Changing a nanobody against a Paenibacillus GK1464-like protein

Target, a GK1464-like domain-containing protein from Paenibacillus: MTTTHNASTPLQAIEDELERSAARIMADFAVDSCVAFVGKEKEDRLHAGYSVRRGNDFILIRRLHAATAAGGYRPVEDRWTLEIDNRVAGEGYPDVEAALDAAGIFTRK

Starting nanobody: QVQLVESGGGSVQAGGSLRLSCAASGSTSNIEIIGWFRQAPGKEREGVAALFPYFGLTYYANSVKGRFTVSLDNAKNTVYLQMNSLKPEDTALYYCAALDARGRTASLRSAYDYWGQGTQVTVSA

In silico complex, binder last:
């Protein structure tokens, strides 16, 4: 008899990493909230990233992931897209911190 | 301070459709995510669908993807769950829930802050 509820699926692993990163962003940067998300665009692809609020600014930092042969997901590009108030404000950021900086979001103290 | 009221539940034969409504009132401007959840008898409550109202982003559990669609009517402050191609396995008490992420981190898997009382969906074979 075996119950195998302890193993993370590939999607859960991405969710766990995003949640840990959202906590770091909230701790390190002057934002009002940081919500991690992951969701499929197509069966073999998904968007993953962060919804960030700073005052009246609605900020979305995300990148596209694609399914791998092993049943997991990995970024299609190792680059992040920045949207501010539902408009693309920049692309090609090497990490989330660069996108936050481009959005004018300062570190805490 | 957010009140959520579900409606639209009922009984339908397999293959049928229903549309659930979640009317929101109160201080809704800070709601980051609105989600639909369901709980079948003897089972844990599970996420079905979610919407980020500002961005229009939507997410679905694999078991309902392609059959269920979530949408928002801003004028009525109401979120809908359109359920097509219903199966007996979809029988459950359906809840809407809202998440206010101010001052914290959250995700689609976080505990939601406000809950409706639920509306029953019954799908017969």
């Amino acid at each position: 008899m075996t119950t195998t509820h302890n193993a993370s699926t590939p999607l859960q692993a991405i969710e766990d990493e995003l949640e840990r990163s959202a906590a770091r962003i909230m701790a390190d940067f002057a934002v009002d909230s940081c919500v991690a998300f992951v969701g499929k665009e197509k069966e073999d692809r998904l968007h993953a990233g962060y919804s960030v609020r700073r005052g009246n600014d609605f900020i979305l930092i995300r990148r596209l992931h694609a399914a791998t042969a092993a049943g997991g997901y990995r970024p299609v590009e190792d680059r992040w897209t920045l949207e501010i108030d539902n408009r693309v404000a920049g692309e090609g950021y090497p990490d989330v911190e660069a996108a936050l900086d481009a959005a004018g979001i300062f570190t805490r103290k | 301070q957010v009140q959520l009221v579900e409606s639209g539940g009922g009984s339908v034969q397999a293959g049928g459709s229903l549309r659930l409504s979640c009317a929101a009132s109160g201080s809704t401007s800070n709601i980051e995510i609105i989600g639909w959840f369901r709980q079948a008898p003897g089972k844990e409550r599970e996420g079905v669908a979610a919407l980020f109202p500002y961005f229009g982003l939507t997410y679905y559990a694999n078991s309902v993807k392609g059959r269920f669609t979530v949408s928002l009517d801003n004028a009525k402050n109401t979120v809908y769950l359109q359920m097509n191609s219903l199966k007996p396995e979809d029988t459950a008490l359906y809840y809407c829930a809202a998440l206010d992420a101010r001052g914290r981190t959250a995700s689609l898997r976080s505990a939601y802050d406000y809950w409706g009382q639920g509306t029953q969906v019954t799908v017969s074979a």

Residues are numbered sequentially along each chain, not by an antibody scheme. The site spans the target's β-strands and a neighboring helix. In the binder's CDR3, Gly103, Arg104 and Ala106 form backbone hydrogen bonds with target strand residues Asp32, Cys34 and Ala36, while Thr105, Ser107 and Arg109 meet the helix. CDR2 covers a largely hydrophobic patch around target Phe37, Phe58 and Leu60.

All structures here, and all effects on binding, are computed rather than measured. Each step alters the baseline, the best binder so far.

1. T105I replaces a CDR3 threonine that rests on Ala22, Ala23 and Met26 of the target helix. For this binder, the change is predicted to hinder binding. Isoleucine keeps those partners and adds target Glu19; placing a wholly nonpolar side chain by that acid may be the cost.

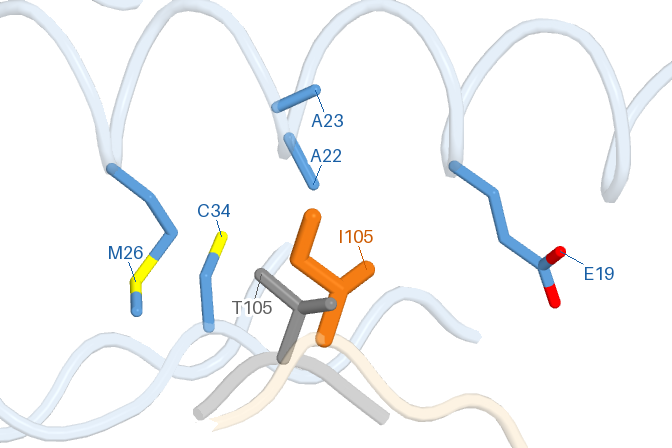
T105I is shown with target Glu19, Ala22, Ala23 and Met26, the old side chain gray, the new one orange and target residues blue. Each close-up shows one of several predicted models, with close polar atoms joined by dashes; a bond that most other predictions lack is treated as absent in the text.

2. F55M and A106V come together. Binder Phe55 lies against target Phe58, Ile59 and Leu60, while binder Ala106 pairs with the target strand and touches its Val35. With these changes, the predicted interaction is severely undermined. No reliable binding arrangement emerges, and either change could be responsible.

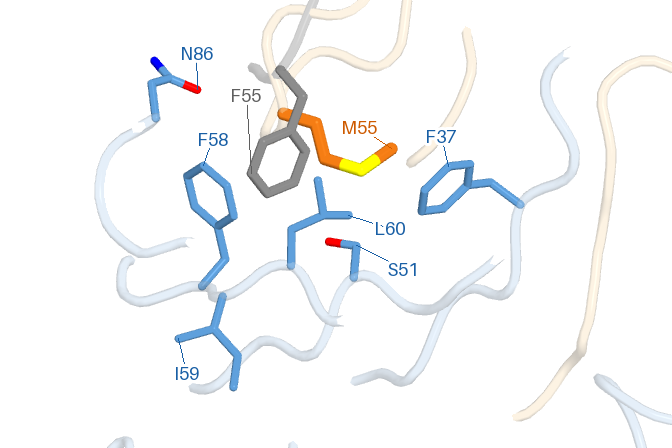
F55M is shown with target Phe37, Phe58, Ile59 and Leu60.

3. T105R puts a long, positive side chain where threonine meets target Ala22, Ala23 and Met26. The modeled complex suggests looser binding than the baseline's. Arginine touches the same residues, but binder Tyr59 loses target Phe37 and Gly39, so accommodating it may shift the nanobody.

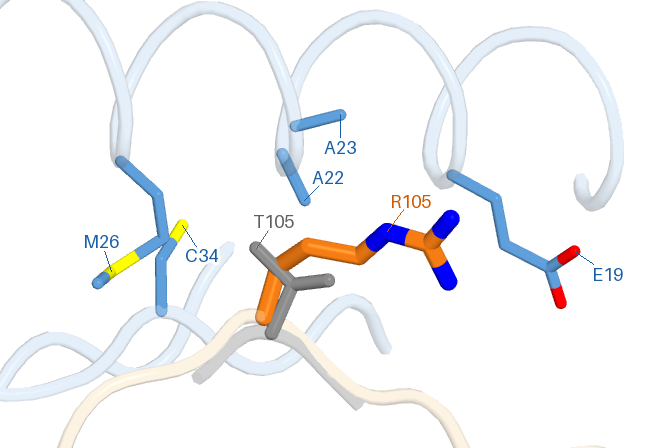
T105R is shown beside target Ala22, Ala23 and Met26.

4. F55L removes the CDR2 ring that sits on target Phe58, Ile59 and Leu60. This is expected to hinder binding badly. The nanobody can no longer be placed with confidence, which suggests that the patch needs a broad aromatic face as well as hydrophobicity.

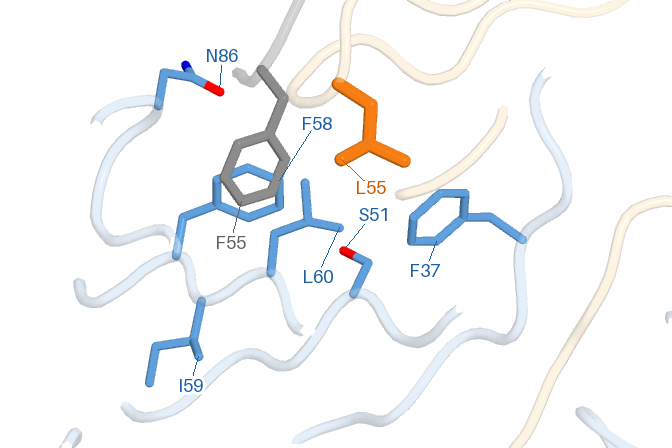
F55L is shown among target Phe58, Ile59 and Leu60.

5. S29R and T105L alter a CDR1 serine that grazes target Arg53 and the threonine on the target helix. Together they undermine the computed interaction. Arg29 only brushes target Arg53 and Asn56, and Leu105 keeps target Ala22 and Ala23 but loses Met26. Either charge repulsion or poorer helix packing could contribute.

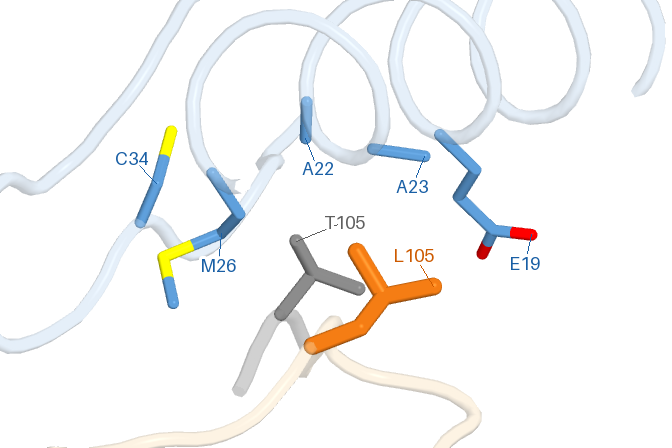
T105L is shown with target Ala22, Ala23 and Met26.

6. Y54H is paired with A101G. Binder Tyr54 contacts target Phe58, Asp85 and Asn86, with a backbone hydrogen bond to the last; binder Ala101 skims target Asp32, Ser33 and Val35. The model suggests that the pair loosens binding. His54 retains only the Phe58 packing and the hydrogen bond, and Gly101 loses Val35. This step cannot separate those losses.

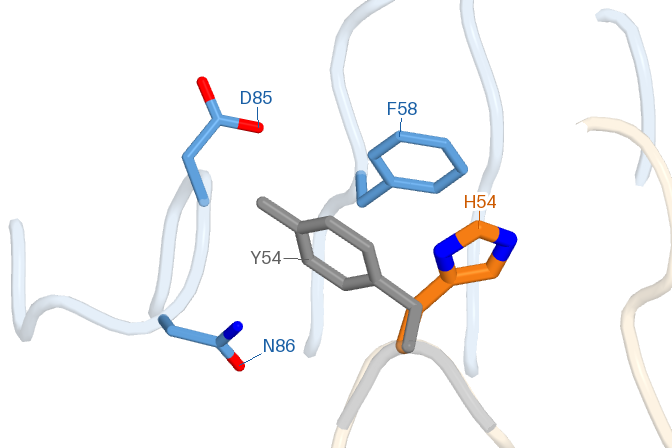
Y54H is shown with target Phe58, Asp85 and Asn86.

7. F52L shrinks a CDR2 side chain that touches target Val35, Phe37 and Ser51. For this binder, it is predicted to help binding, and it joins the baseline. Leucine packs only against Phe37, so the contacts do not explain the gain; perhaps the smaller residue lets its neighbors settle more comfortably.

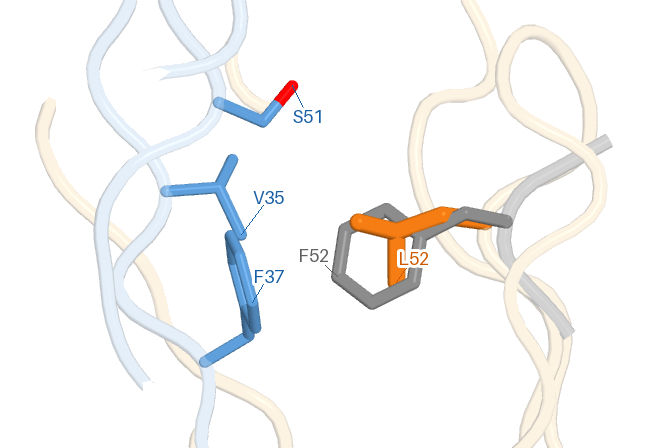
F52L is shown with target Val35, Phe37 and Ser51.

8. Y54H, now alone, replaces the tyrosine lying on target Phe58, Asp85 and Asn86. The predicted interaction is essentially undisturbed, and the baseline keeps tyrosine. Histidine holds only Phe58, but binder Glu32 now reaches that ring too, and binder Arg102 meets target Arg53 despite their like charges. This points toward A101G as the liability in step 6, although the baseline differs.

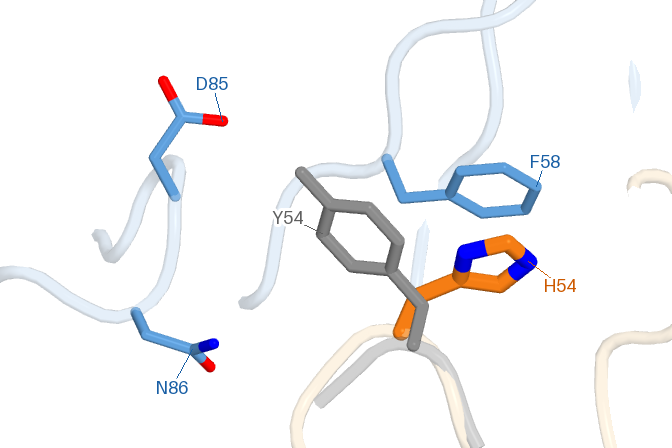
Y54H is shown beside target Phe58, Asp85 and Asn86.

9. F55L, this time alongside Leu52, again removes the ring from target Phe58, Ile59 and Leu60. The modeled complex suggests much looser binding. Leucine touches target Phe37, Phe58 and Leu60 but misses Ile59. Despite some new contacts nearby, binder Asn30 and Tyr54 lose their hydrogen bonds to target Arg53 and Asn86, so the ring may help position the surrounding loops.

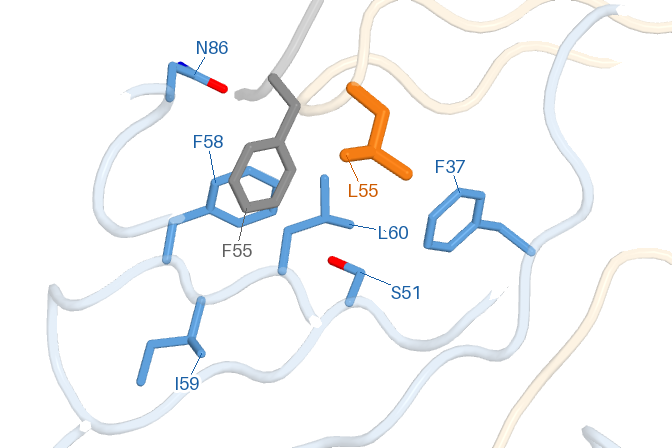
F55L is shown with target Phe37, Phe58, Ile59 and Leu60.

10. I33Y enlarges a CDR1 residue that leans on target Val35. The change is predicted to hinder binding greatly. Tyrosine keeps Val35 and hydrogen-bonds to the backbone of target Ala36, but binder Arg104 loses its backbone bond to target Cys34, and binder Ser107 leaves Ala36. The ring probably disturbs CDR3's pairing with the strand.

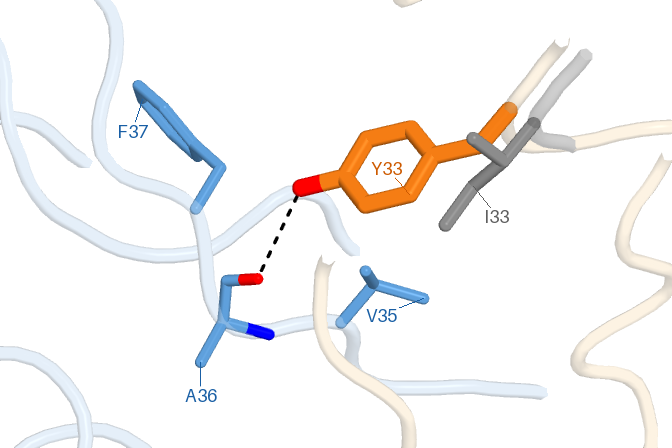
I33Y is shown with target Val35, Ala36 and Phe37.

11. S29G removes a side chain that only just reaches target Arg53. The computed interaction is about as strong as before, so serine stays. Glycine makes a backbone hydrogen bond to Arg53, a gain perhaps offset by greater loop flexibility.

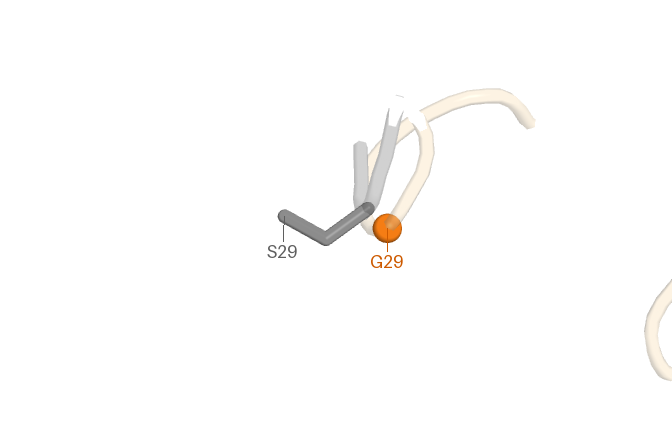
S29G is shown with no target residue near enough to draw.

12. N30T and Y59M replace an asparagine hydrogen-bonded to target Arg53 and a tyrosine spread over target Phe37, Val38 and Gly39. Against the baseline, the model suggests weaker binding. Thr30 finds no lasting partner and Met59 misses Gly39; either loss might account for the result.

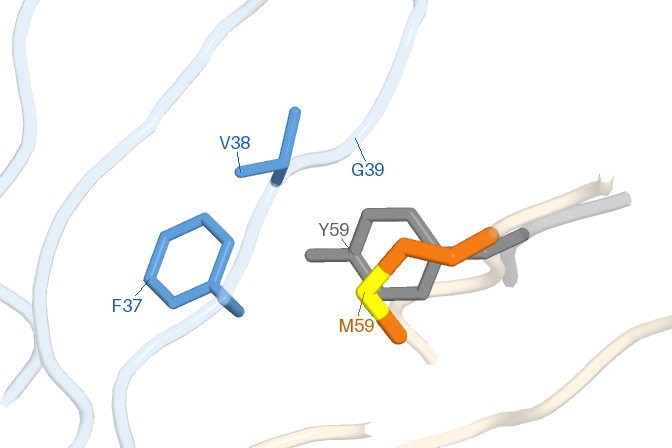
Y59M is shown with target Phe37, Val38 and Gly39.

13. A106S adds a hydroxyl to the residue whose backbone pairs with target Cys34 and Ala36. For this binder, it is expected to hinder binding severely. There is no trustworthy structure to inspect, but so close to the strand there may be neither room nor a partner for a hydroxyl.

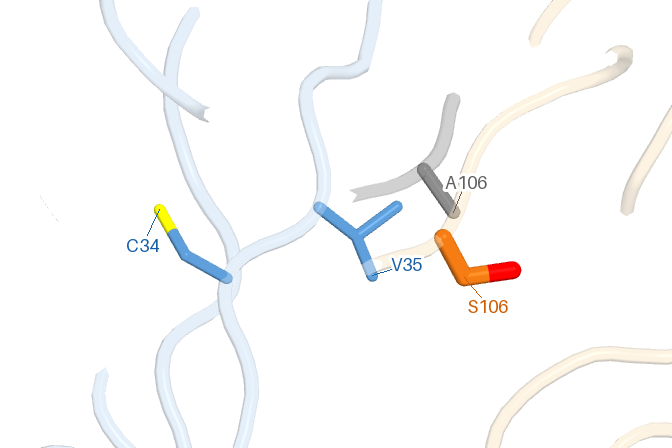
A106S is shown with target Cys34 and Val35.

14. A101H introduces a ring where alanine lightly contacts target Asp32, Ser33 and Val35. As a result, the predicted interaction is greatly undermined. No convincing complex forms in the model, possibly because alanine occupies a gap too narrow for histidine.

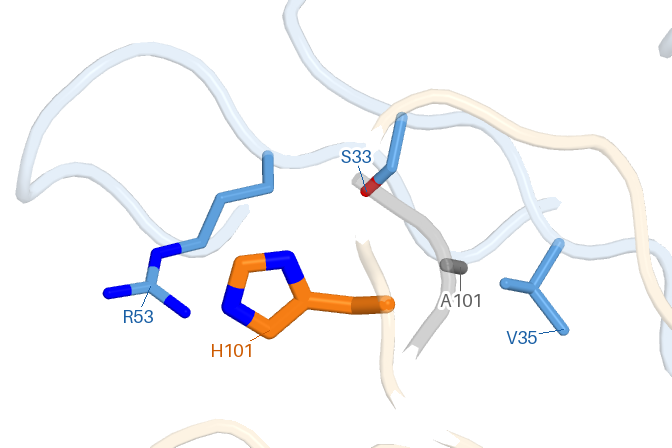
A101H is shown with target Ser33, Val35 and Arg53.

15. T105H and S107T both face the helix. Binder Thr105 touches target Ala22, Ala23 and Met26, while binder Ser107 contacts target Ala36 and hydrogen-bonds to Glu19. The modeled complex suggests tighter binding, and both changes enter the baseline. His105 lies on Glu19, Ala22 and Ala23, and Thr107 also packs against Glu19, which loses the hydrogen bond and its salt bridge with binder Arg109. Better packing there may outweigh the polar losses, but neither change can be credited alone.

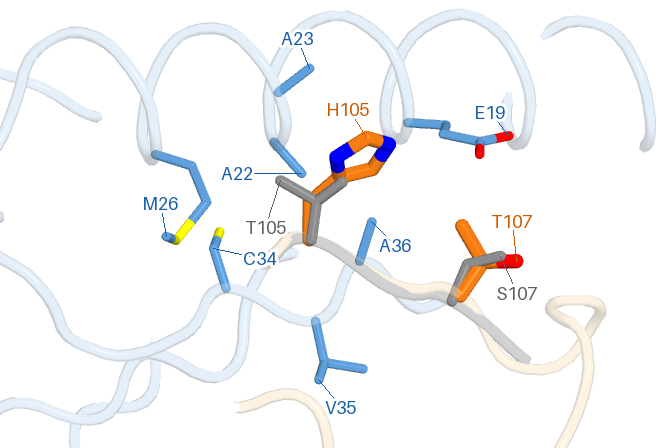
T105H and S107T are shown with target Glu19, Ala22, Ala23, Met26 and Ala36.

16. A101Y puts tyrosine in place of the alanine skimming target Asp32, Ser33 and Val35. It is predicted to hinder binding sharply. As with histidine, the nanobody's position becomes uncertain, consistent with crowding beside the strand.

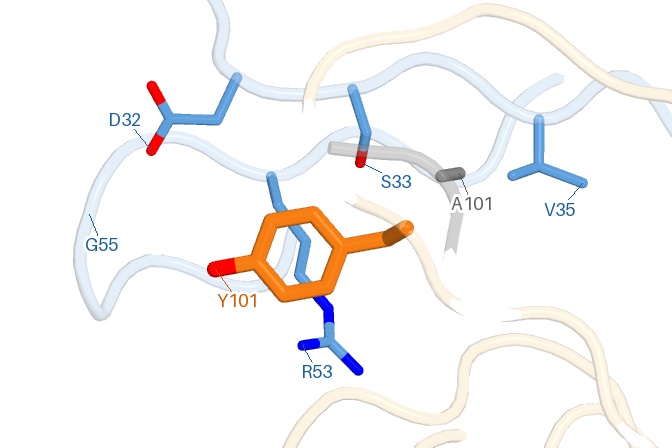
A101Y is shown with target Asp32, Ser33, Val35 and Arg53.

17. A106W places tryptophan at the position backbone-bonded to target Cys34 and Ala36. With this change, the computed interaction is heavily undermined. The model yields no dependable arrangement, as with serine and the pair containing valine, suggesting that little beyond a methyl group fits.

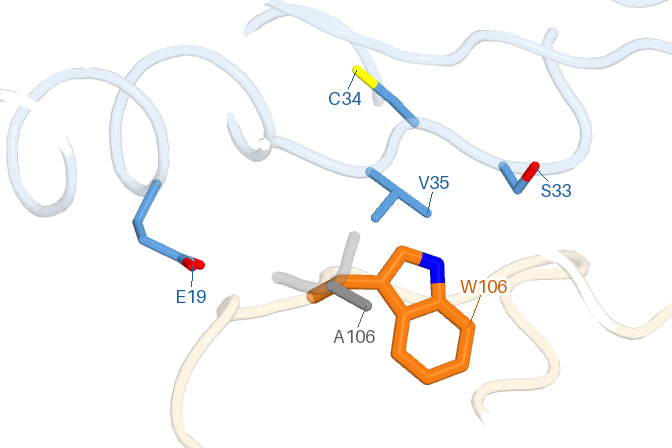
A106W is shown with target Glu19, Ser33, Cys34 and Val35.

18. E32F and H105V come together. Binder Glu32 hydrogen-bonds to target Ser33 and touches Val35, while binder His105 rests on target Glu19, Ala22 and Ala23. The model suggests far looser binding than the baseline's. Without a credible bound structure, losing the glutamate's hydrogen bond and losing the histidine's packing both remain possible causes.

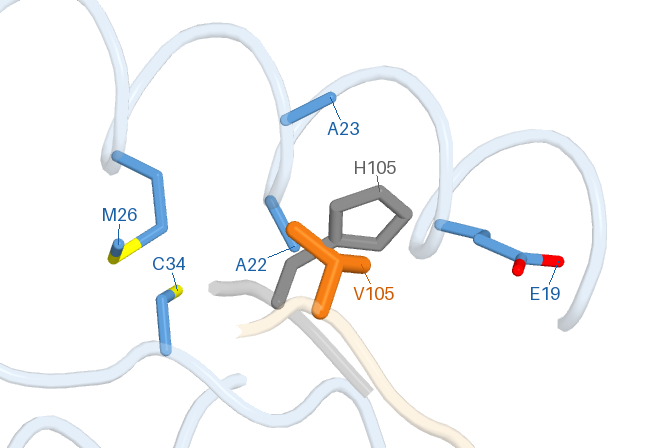
H105V is shown with target Glu19, Ala22 and Ala23.

The best design carries F52L, T105H and S107T. It is predicted to bind better than the starting nanobody, with moderate confidence in the modeled interface.

Final sequence: QVQLVESGGGSVQAGGSLRLSCAASGSTSNIEIIGWFRQAPGKEREGVAALLPYFGLTYYANSVKGRFTVSLDNAKNTVYLQMNSLKPEDTALYYCAALDARGRHATLRSAYDYWGQGTQVTVSA

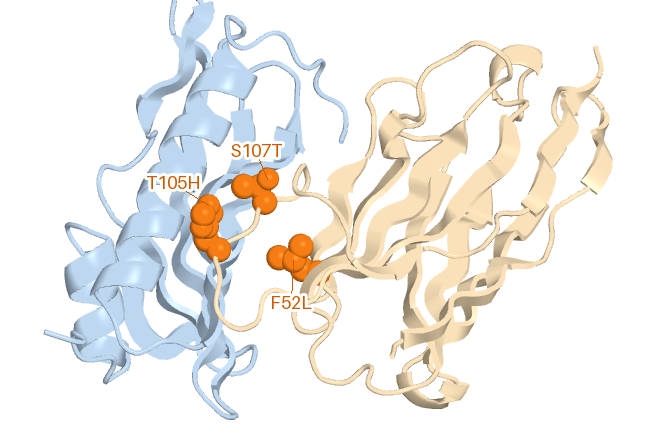
The whole final complex is shown with the target pale blue, the binder pale orange and side chains that differ from the start as orange spheres.

The predictions favor a binder whose CDR3 backbone, at Gly103, Arg104 and Ala106, pairs closely with the target strand from Asp32 to Ala36. Alanine is preferred at binder positions 101 and 106, and isoleucine over tyrosine at 33. Against the target helix, they favor binder His105 and Thr107 as a pair, with Arg109 forming a salt bridge to target Glu15.

On the hydrophobic patch, they favor phenylalanine at binder position 55 but the smaller leucine at 52, with Leu57 and Tyr59 covering target Phe37. Binder Asn30 and Glu32 supply hydrogen bonds, though neither is tested alone. Position 54 tolerates histidine, and position 29 glycine. The changes to avoid, according to the models, are rings at 33 or 101, anything larger than alanine at 106, and loss of the aromatic ring at 55.